# Minibinder mutations against a Thiomonas Rap1a/Tai family immunity protein

Target, a Rap1a/Tai family immunity protein from Thiomonas: MNILQRWRAIGGQKMGSKKLSFLFCITFFFFFFVNKSAQADSHELTTTNMYYTLKNINDLSYSFWQGYVEGVAETSPIYCPPAGNTVGQNVQIVVNWLGSHPKVWIMPPSIAASLALNDAYPCKNK

Starting binder: MYEELKEAVQVILDIIKERKGGKLSDEEIKSAASLLFSFLDDIKERSKDNPDITEEQIEELEELATDDLNKIANN

Predicted structure:
């Protein structure tokens, strides 16, 4: 009884539901974080992968590279699309331009996508 | 591979030259150049552990890019 009550007061209640749930969340978060890092490392960030993935809407990495292109489109200082421009339009611009510039594919996808997007919609202030 | 990288750098510089005064302002060219040099610097750091490309080769590409960008800026 004395140990069981101490366990409920200190271990069972302190380390019980809150600590057990907290440990579950930390372990679960660490497991997800490690696995997501490994999956991200397995998604090689190359212009070649961006091009071939975005040519095939059924590719398992399509949504990743679509989001990547949209991220470049939103942050590139040299891309100024008109109002109503869509993610699908940005993807098509990148795919078409990369298809005609295979020598650029050794460059990072950020540089390649930004130059492709600039080709279609350069900024107004020029 | 050095030859493939050199060709890509030259293509990028040709694109910048073609777009100067139209699709790229002088300020935007500086931004593009900064990204190119950042990439080349990253490869140079990695070349210390990579036998396929040397630090000297990357430094030659950086000098080539600098020379061409100076010509582009003065044009």
């Amino acid at each position: 009884m004395n140990i069981l009550q101490r366990w409920r007061a200190i271990g069972g209640q302190k380390m019980g539901s809150k600590k057990l749930s907290f440990l579950f969340c930390i372990t679960f978060f660490f497991f997800f974080f490690v696995n997501k890092s490994a999956q991200a490392d397995s998604h090689e960030l190359t212009t070649t992968n961006m091009y071939y993935t975005l040519k095939n809407i059924n590719d398992l990495s399509y949504s990743f590279w679509q989001g990547y292109v949209e991220g470049v489109a939103e942050t590139s200082p040299i891309y100024c699309p008109p109002a109503g421009n869509t993610v699908g339009q940005n993807v098509q611009i990148v795919v078409n331009w990369l298809g005609s510039h295979p020598k650029v594919w050794i460059m990072p996808p950020s540089i390649a996508a930004s130059l492709a997007l600039n080709d279609a919609y350069p900024c107004k202030n020029k | 591979m050095y030859e493939e990288l050199k060709e890509a750098v030259q293509v990028i510089l040709d694109i910048i030259k073609e777009r100067k005064g139209g699709k790229l302002s002088d300020e935007e060219i500086k931004s593009a150049a900064s990204l190119l040099f950042s990439f080349l610097d990253d490869i140079k750091e990695r070349s210390k552990d990579n036998p396929d490309i040397t630090e000297e080769q990357i430094e030659e590409l950086e000098e080539l890019a600098t020379d061409d960008l100076n010509k582009i800026a003065n044009n």

All structures and binding outcomes here are computed predictions, not measurements.

## Trial 1

I need a binder at least as good as the starting design. Does L5Y/A32L clear that bar?

Prediction: Yes, and it surpasses it. In binder helix 1, Y5 keeps leucine's contact with target I106. In helix 2, L32 reaches target I78, which alanine did not, plausibly adding hydrophobic burial. The binder also repositions, bringing its M1 and F39 against I106, so neither mutation earns sole credit. Both carry forward.

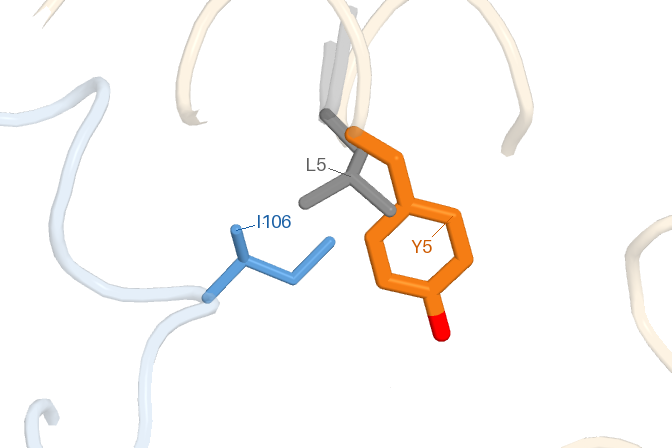
L5Y beside target I106, with the old binder overlaid on the new pose; the old side chain is gray, the new one orange and target residues blue. The close-ups each come from a single predicted structure, whose polar contacts are dashed; some don't hold up in repeat predictions, and the text doesn't count them.

## Trial 2

Is binding better after F37D/F39A, or not?

Prediction: Not. It is far worse. In binder helix 2, F39 lies across the target's I106, M107 and P108 loop. Alanine leaves that patch for target I111 as the pose moves. D37 loses phenylalanine's faint touch on target W7. Uncovering the hydrophobic loop seems the likelier cost.

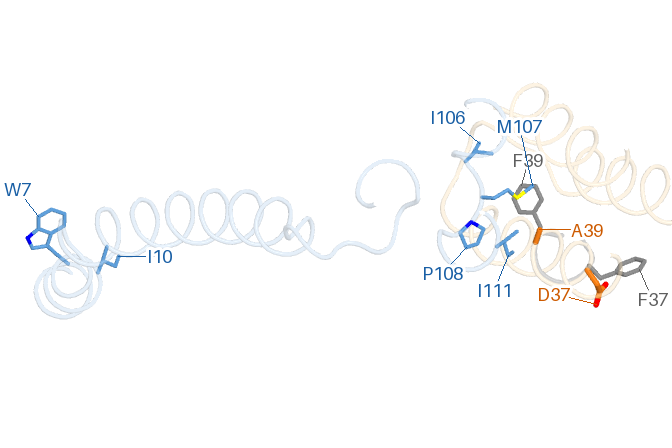
F39A and F37D with target W7, I10, I106, M107, P108 and I111.

## Trial 3

Does R19Y/S31Q undermine what the best design so far does well?

Prediction: Yes, severely. R19, in binder helix 1, hydrogen-bonds to target N118, whereas tyrosine only grazes target D119. In helix 2, Q31 meets target P77 and I78 more fully than serine did. That added contact apparently cannot replace arginine's long, polar reach.

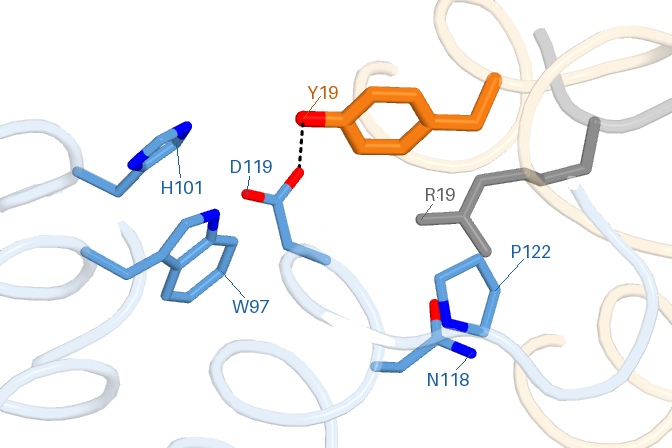
R19Y near target W97, N118, D119 and P122.

## Trial 4

Would F37Q/D42G compromise the binder's hold on the target?

Prediction: Yes, it likely weakens it. Both sites lie in binder helix 2. Q37 gives up the slight contact with target W7, and G42 no longer rests against target P108. Binder L35, F39 and R46 lose contacts too. Glycine may loosen the helix as well as removing a useful side chain.

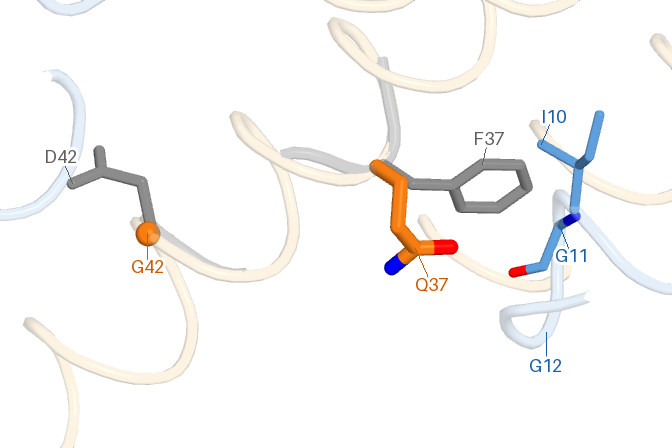
F37Q and D42G with target I10, G11 and G12, the old binder overlaid on the new pose.

## Trial 5

In which direction does V11A/R19K shift affinity?

Prediction: Downward; affinity likely drops. In binder helix 1, V11 sits against target K103 and V104, while alanine only brushes V104. K19 preserves the hydrogen bond to target N118 and adds a salt bridge to D119. Lost packing at position 11 is a plausible cause, though lysine may also be an imperfect substitute for arginine.

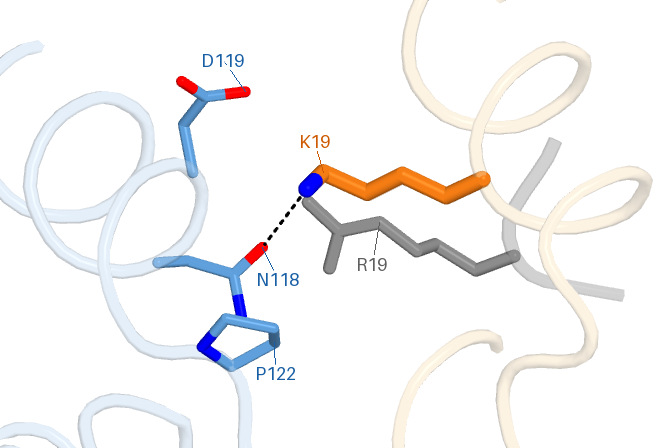
R19K with target N118, D119 and P122.

## Trial 6

Does I15H/L24Q/K30G at least equal the best design so far?

Prediction: Yes, it roughly matches it. In binder helix 1, H15 trades isoleucine's contact with target W97 for contacts with L115 and D119 and a hydrogen bond to N118. Loop residue Q24 settles against target P122, while position 30 in helix 2 stays off the target. Binder E18 also approaches target D119, and these like charges may offset any gain. The mutations are not kept.

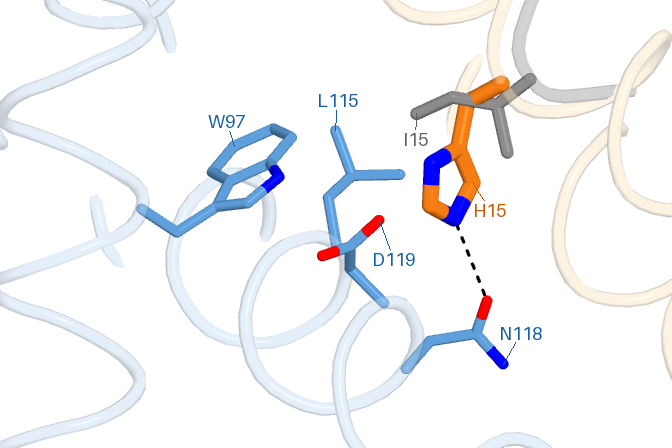
I15H among target W97, L115, N118 and D119.

## Trial 7

Does E7D/I12F/S31D improve binding, or not?

Prediction: It does not; binding is worse. In binder helix 1, D7 still meets target K103, and F12 still meets M107 and L115. In helix 2, D31 moves against target P77 and I78, a nonpolar surface ill suited to a charge. Binder F39 also loses target I106, but the contacts single out no cause.

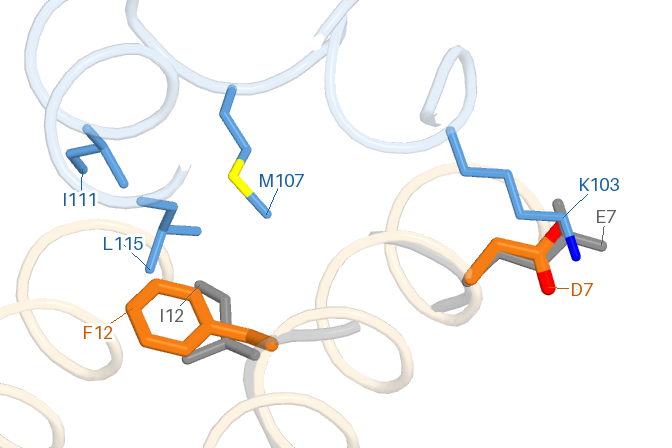
I12F and E7D with target K103, M107, I111 and L115.

## Trial 8

Does E4K/D42N/N70F erode the strengths of the best design so far?

Prediction: No, it keeps pace. Binder position 4, in helix 1, only skims target I106 with either charge. N42 retains the contact with target P108, suggesting that aspartate's charge is dispensable. Position 70, in helix 3, makes no lasting target contact. Nothing is carried forward.

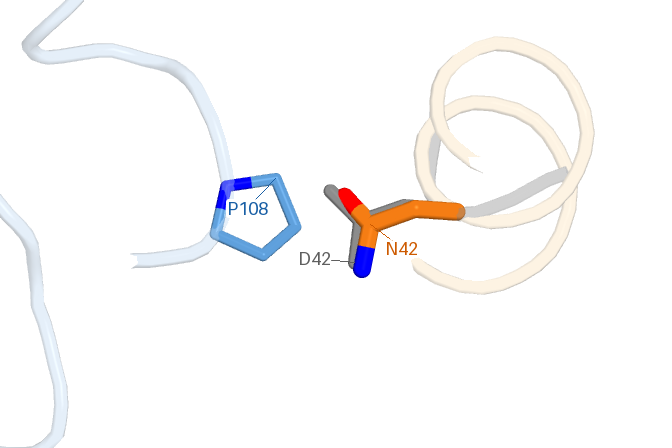
D42N beside target P108.

## Trial 9

Would L32E/F39V loosen the binder's grip?

Prediction: Very likely, and by a large margin. In binder helix 2, E32 still touches target I78 but offers a carboxylate to a hydrophobic partner. V39 keeps target M107 and gains I111, yet loses I106 and P108. Either the misplaced charge or the reduced loop coverage could be responsible.

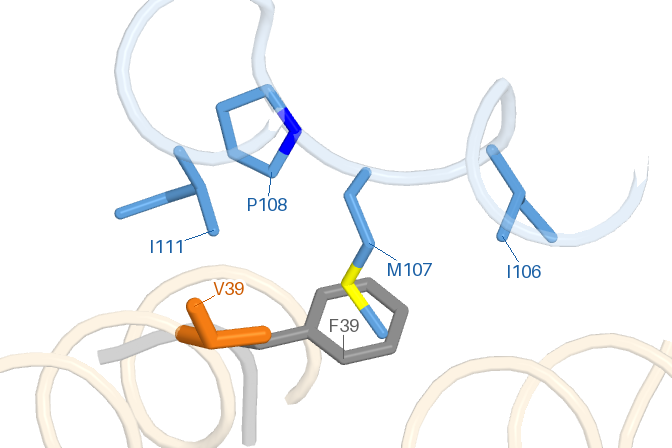
F39V with target I106, M107, P108 and I111.

## Trial 10

Which way does E28L/D42N move affinity?

Prediction: Neither way; affinity is likely about unchanged. In binder helix 2, L28 exchanges glutamate's hydrogen bond to target N118 for hydrophobic contact with I78. N42 again stays against target P108. The exchange at position 28 looks roughly even, and the best design so far stands.

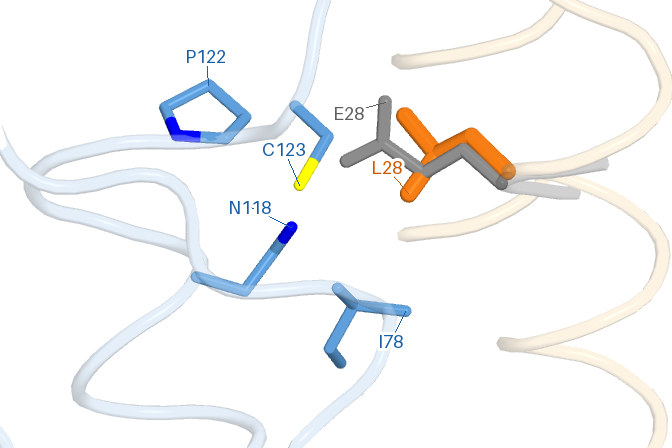
E28L with target I78, N118, P122 and C123.

## Trial 11

Does Y5W/V11Y meet the standard of the best design so far?

Prediction: No, it falls far short. In binder helix 1, W5 remains against target I106. Y11 keeps target V104 but trades K103 for W97. Along the same helix, M1, E7 and I12 lose target I106, K103 and L115, respectively. The larger rings may keep this helix from seating closely.

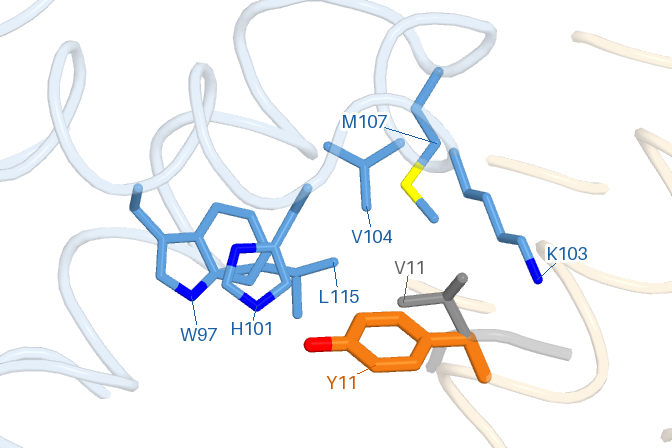
V11Y among target W97, H101, K103, V104, M107 and L115.

## Trial 12

Is binding stronger with I12F/K30M, or not?

Prediction: Not stronger; it is worse. Binder F12 adds target I111 to isoleucine's partners, M107 and L115, but the pose changes and binder L35 loses I111. Position 30 still has no steady partner. Since trial 7 also carries I12F, the ring may be too bulky here. The mutations are dropped.

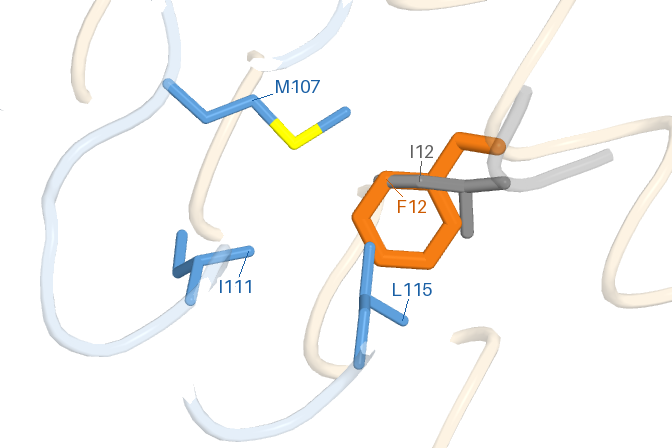
I12F with target M107, I111 and L115.

## Trial 13

Does E4L/E7L undercut the best design so far?

Prediction: Yes, heavily, and the variant cannot be placed reliably on the target. Before mutation, binder E4 grazes target I106 and E7 lies against K103. Leucines remove negative charge near that lysine and make helix 1 greasier. This may matter, but there are no trustworthy new contacts to explain the result.

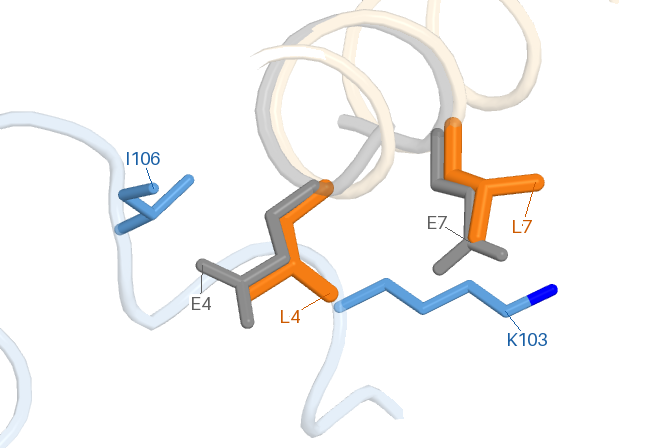
E7L and E4L near target K103 and I106, the variant overlaid on the earlier pose.

## Trial 14

Would M1I/S34E/F39Y put the binder's hold at risk?

Prediction: Yes, it likely weakens it greatly. At the binder's N-terminus, I1 retains only a trace of methionine's contact with target I106. In helix 2, E34 loses serine's light touch on target I10. Y39 keeps target M107 and P108 but swaps I106 for I111 as the binder shifts. Its hydroxyl may suit this nonpolar patch poorly, though the other mutations could contribute.

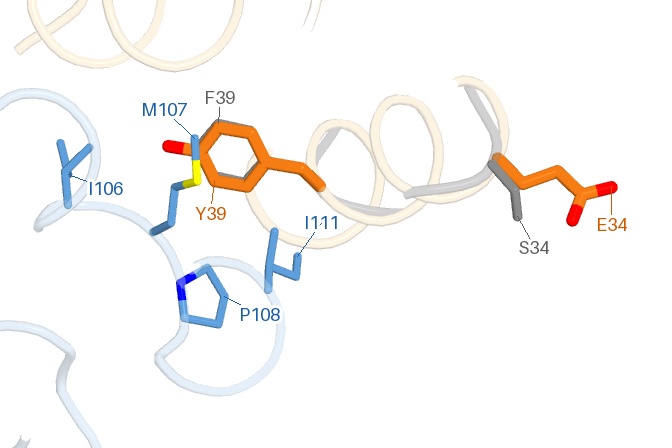
F39Y and S34E with target I106, M107, P108 and I111, the old binder overlaid on the new pose.

## Trial 15

Where does R19L/S38G take affinity?

Prediction: Sharply downward, with no dependable bound arrangement. Leucine's side chain cannot supply the hydrogen bond that binder R19 makes to target N118. S38 only brushes target I111, but glycine there could destabilize binder helix 2. Both explanations rest on chemistry alone.

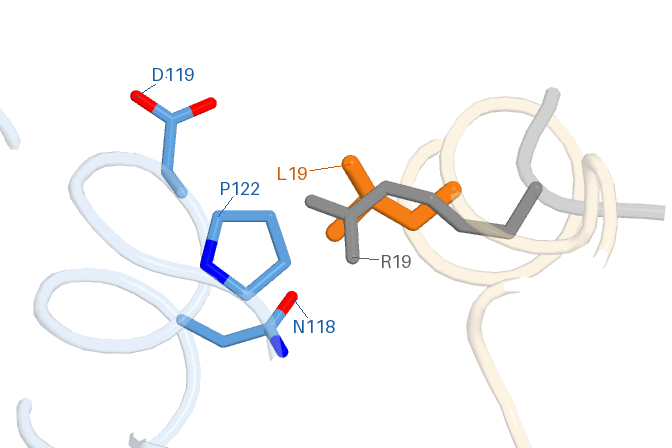
R19L with target N118, D119 and P122.

## Trial 16

Is K23L/F39L/R46Q at least as good as the best design so far?

Prediction: No, it is far behind. In the binder loop, L23 loses the backbone hydrogen bond to target N125. In helix 2, L39 retains only target M107, and Q46 loses arginine's hydrogen bond to the target I106 backbone. The pose moves too. With several attachments weakened together, the cost cannot be assigned to one.

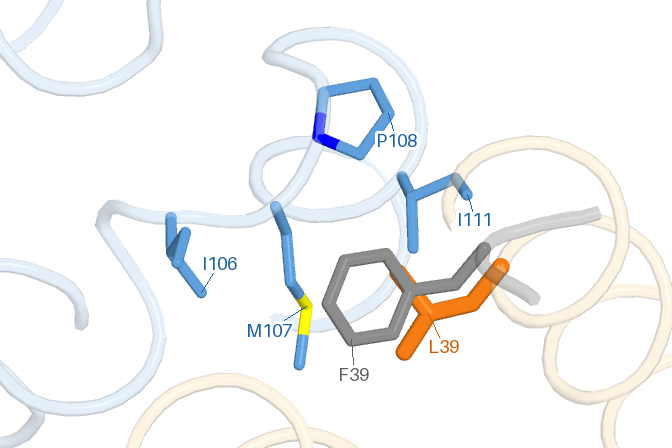
F39L with target I106, M107, P108 and I111.

## Trial 17

Does binding improve after K23G/L24G/D42Y, or not?

Prediction: It improves. In the binder loop, G23 keeps a backbone hydrogen bond to target N125, and G24 forms one where leucine scarcely touched. Glycine's flexibility may help the loop fit. In helix 2, Y42 replaces aspartate against target P108, and aromatic rings generally stack well on proline. As the pose adjusts, binder R19 gains target P122 and R46 loses its bond to target I106. The mutations share the credit and all carry forward.

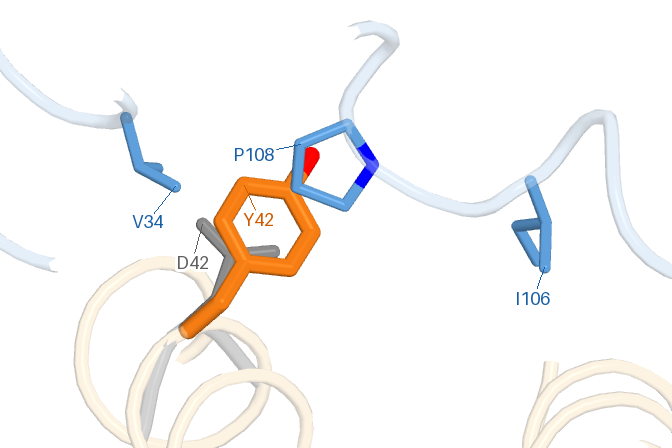
D42Y with target V34, I106 and P108, the old binder overlaid on the new pose.

## Trial 18

Does K30I/E62K detract from the best design so far?

Prediction: No, it performs about the same. Binder positions 30, in helix 2, and 62, in helix 3, make no steady target contact before or after mutation, which probably explains the tolerance. Neither mutation is kept.

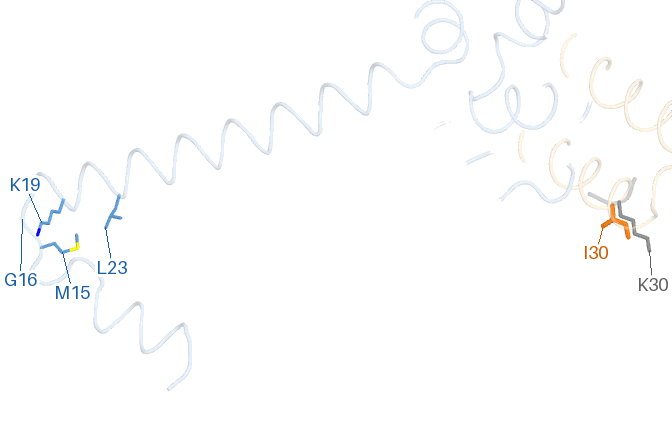
K30I with target M15, G16, K19 and L23.

## The resulting design

The best design overall comes from trial 17 and carries L5Y/K23G/L24G/A32L/D42Y. It is predicted to bind better than the starting design, with a confidently modelled interface.

Final binder: MYEEYKEAVQVILDIIKERKGGGGSDEEIKSLASLLFSFLDYIKERSKDNPDITEEQIEELEELATDDLNKIANN

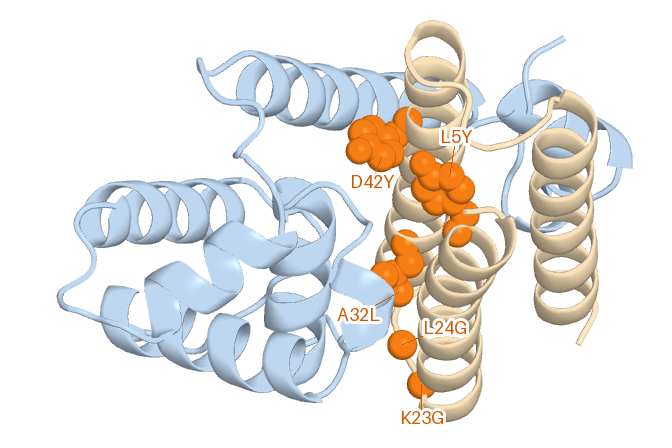
The final complex, with the target pale blue, the binder pale orange and side chains that differ from the start as orange spheres.

## What does this target want from a binder?

The predictions favor close-fitting, largely nonpolar coverage of the target's I106, M107 and P108 loop, supplied by binder M1, Y5, A8, I12, F39 and Y42. Phenylalanine looks best at 39, since every variant with alanine, valine, leucine or tyrosine there fares far worse, although each carries other mutations.

In binder helix 1, they favor medium-sized aliphatic side chains: V11 against target K103 and V104, and I12 against M107 and L115. E7 lies beside target K103, and I15 meets target W97 and L115. In helix 2, hydrophobic L32 suits target I78, with small S31 beside target P77.

On the polar side, they favor R19 hydrogen-bonding to target N118 and a glycine-rich loop at binder positions 23 and 24. Backbone groups of binder residues 23 to 26 bond to target C123 and N125. Binder E28 also bonds to target N118, though leucine is tolerated there.

The predictions weigh against rings at binder 11 or 12, alanine at 11, acidic residues at 31 or 32, paired leucines at 4 and 7, and replacing R19 or F37. Because mutations come in combinations, these cautions are inferences. Positions 30, 62 and 70 make no steady target contact and appear to offer little gain.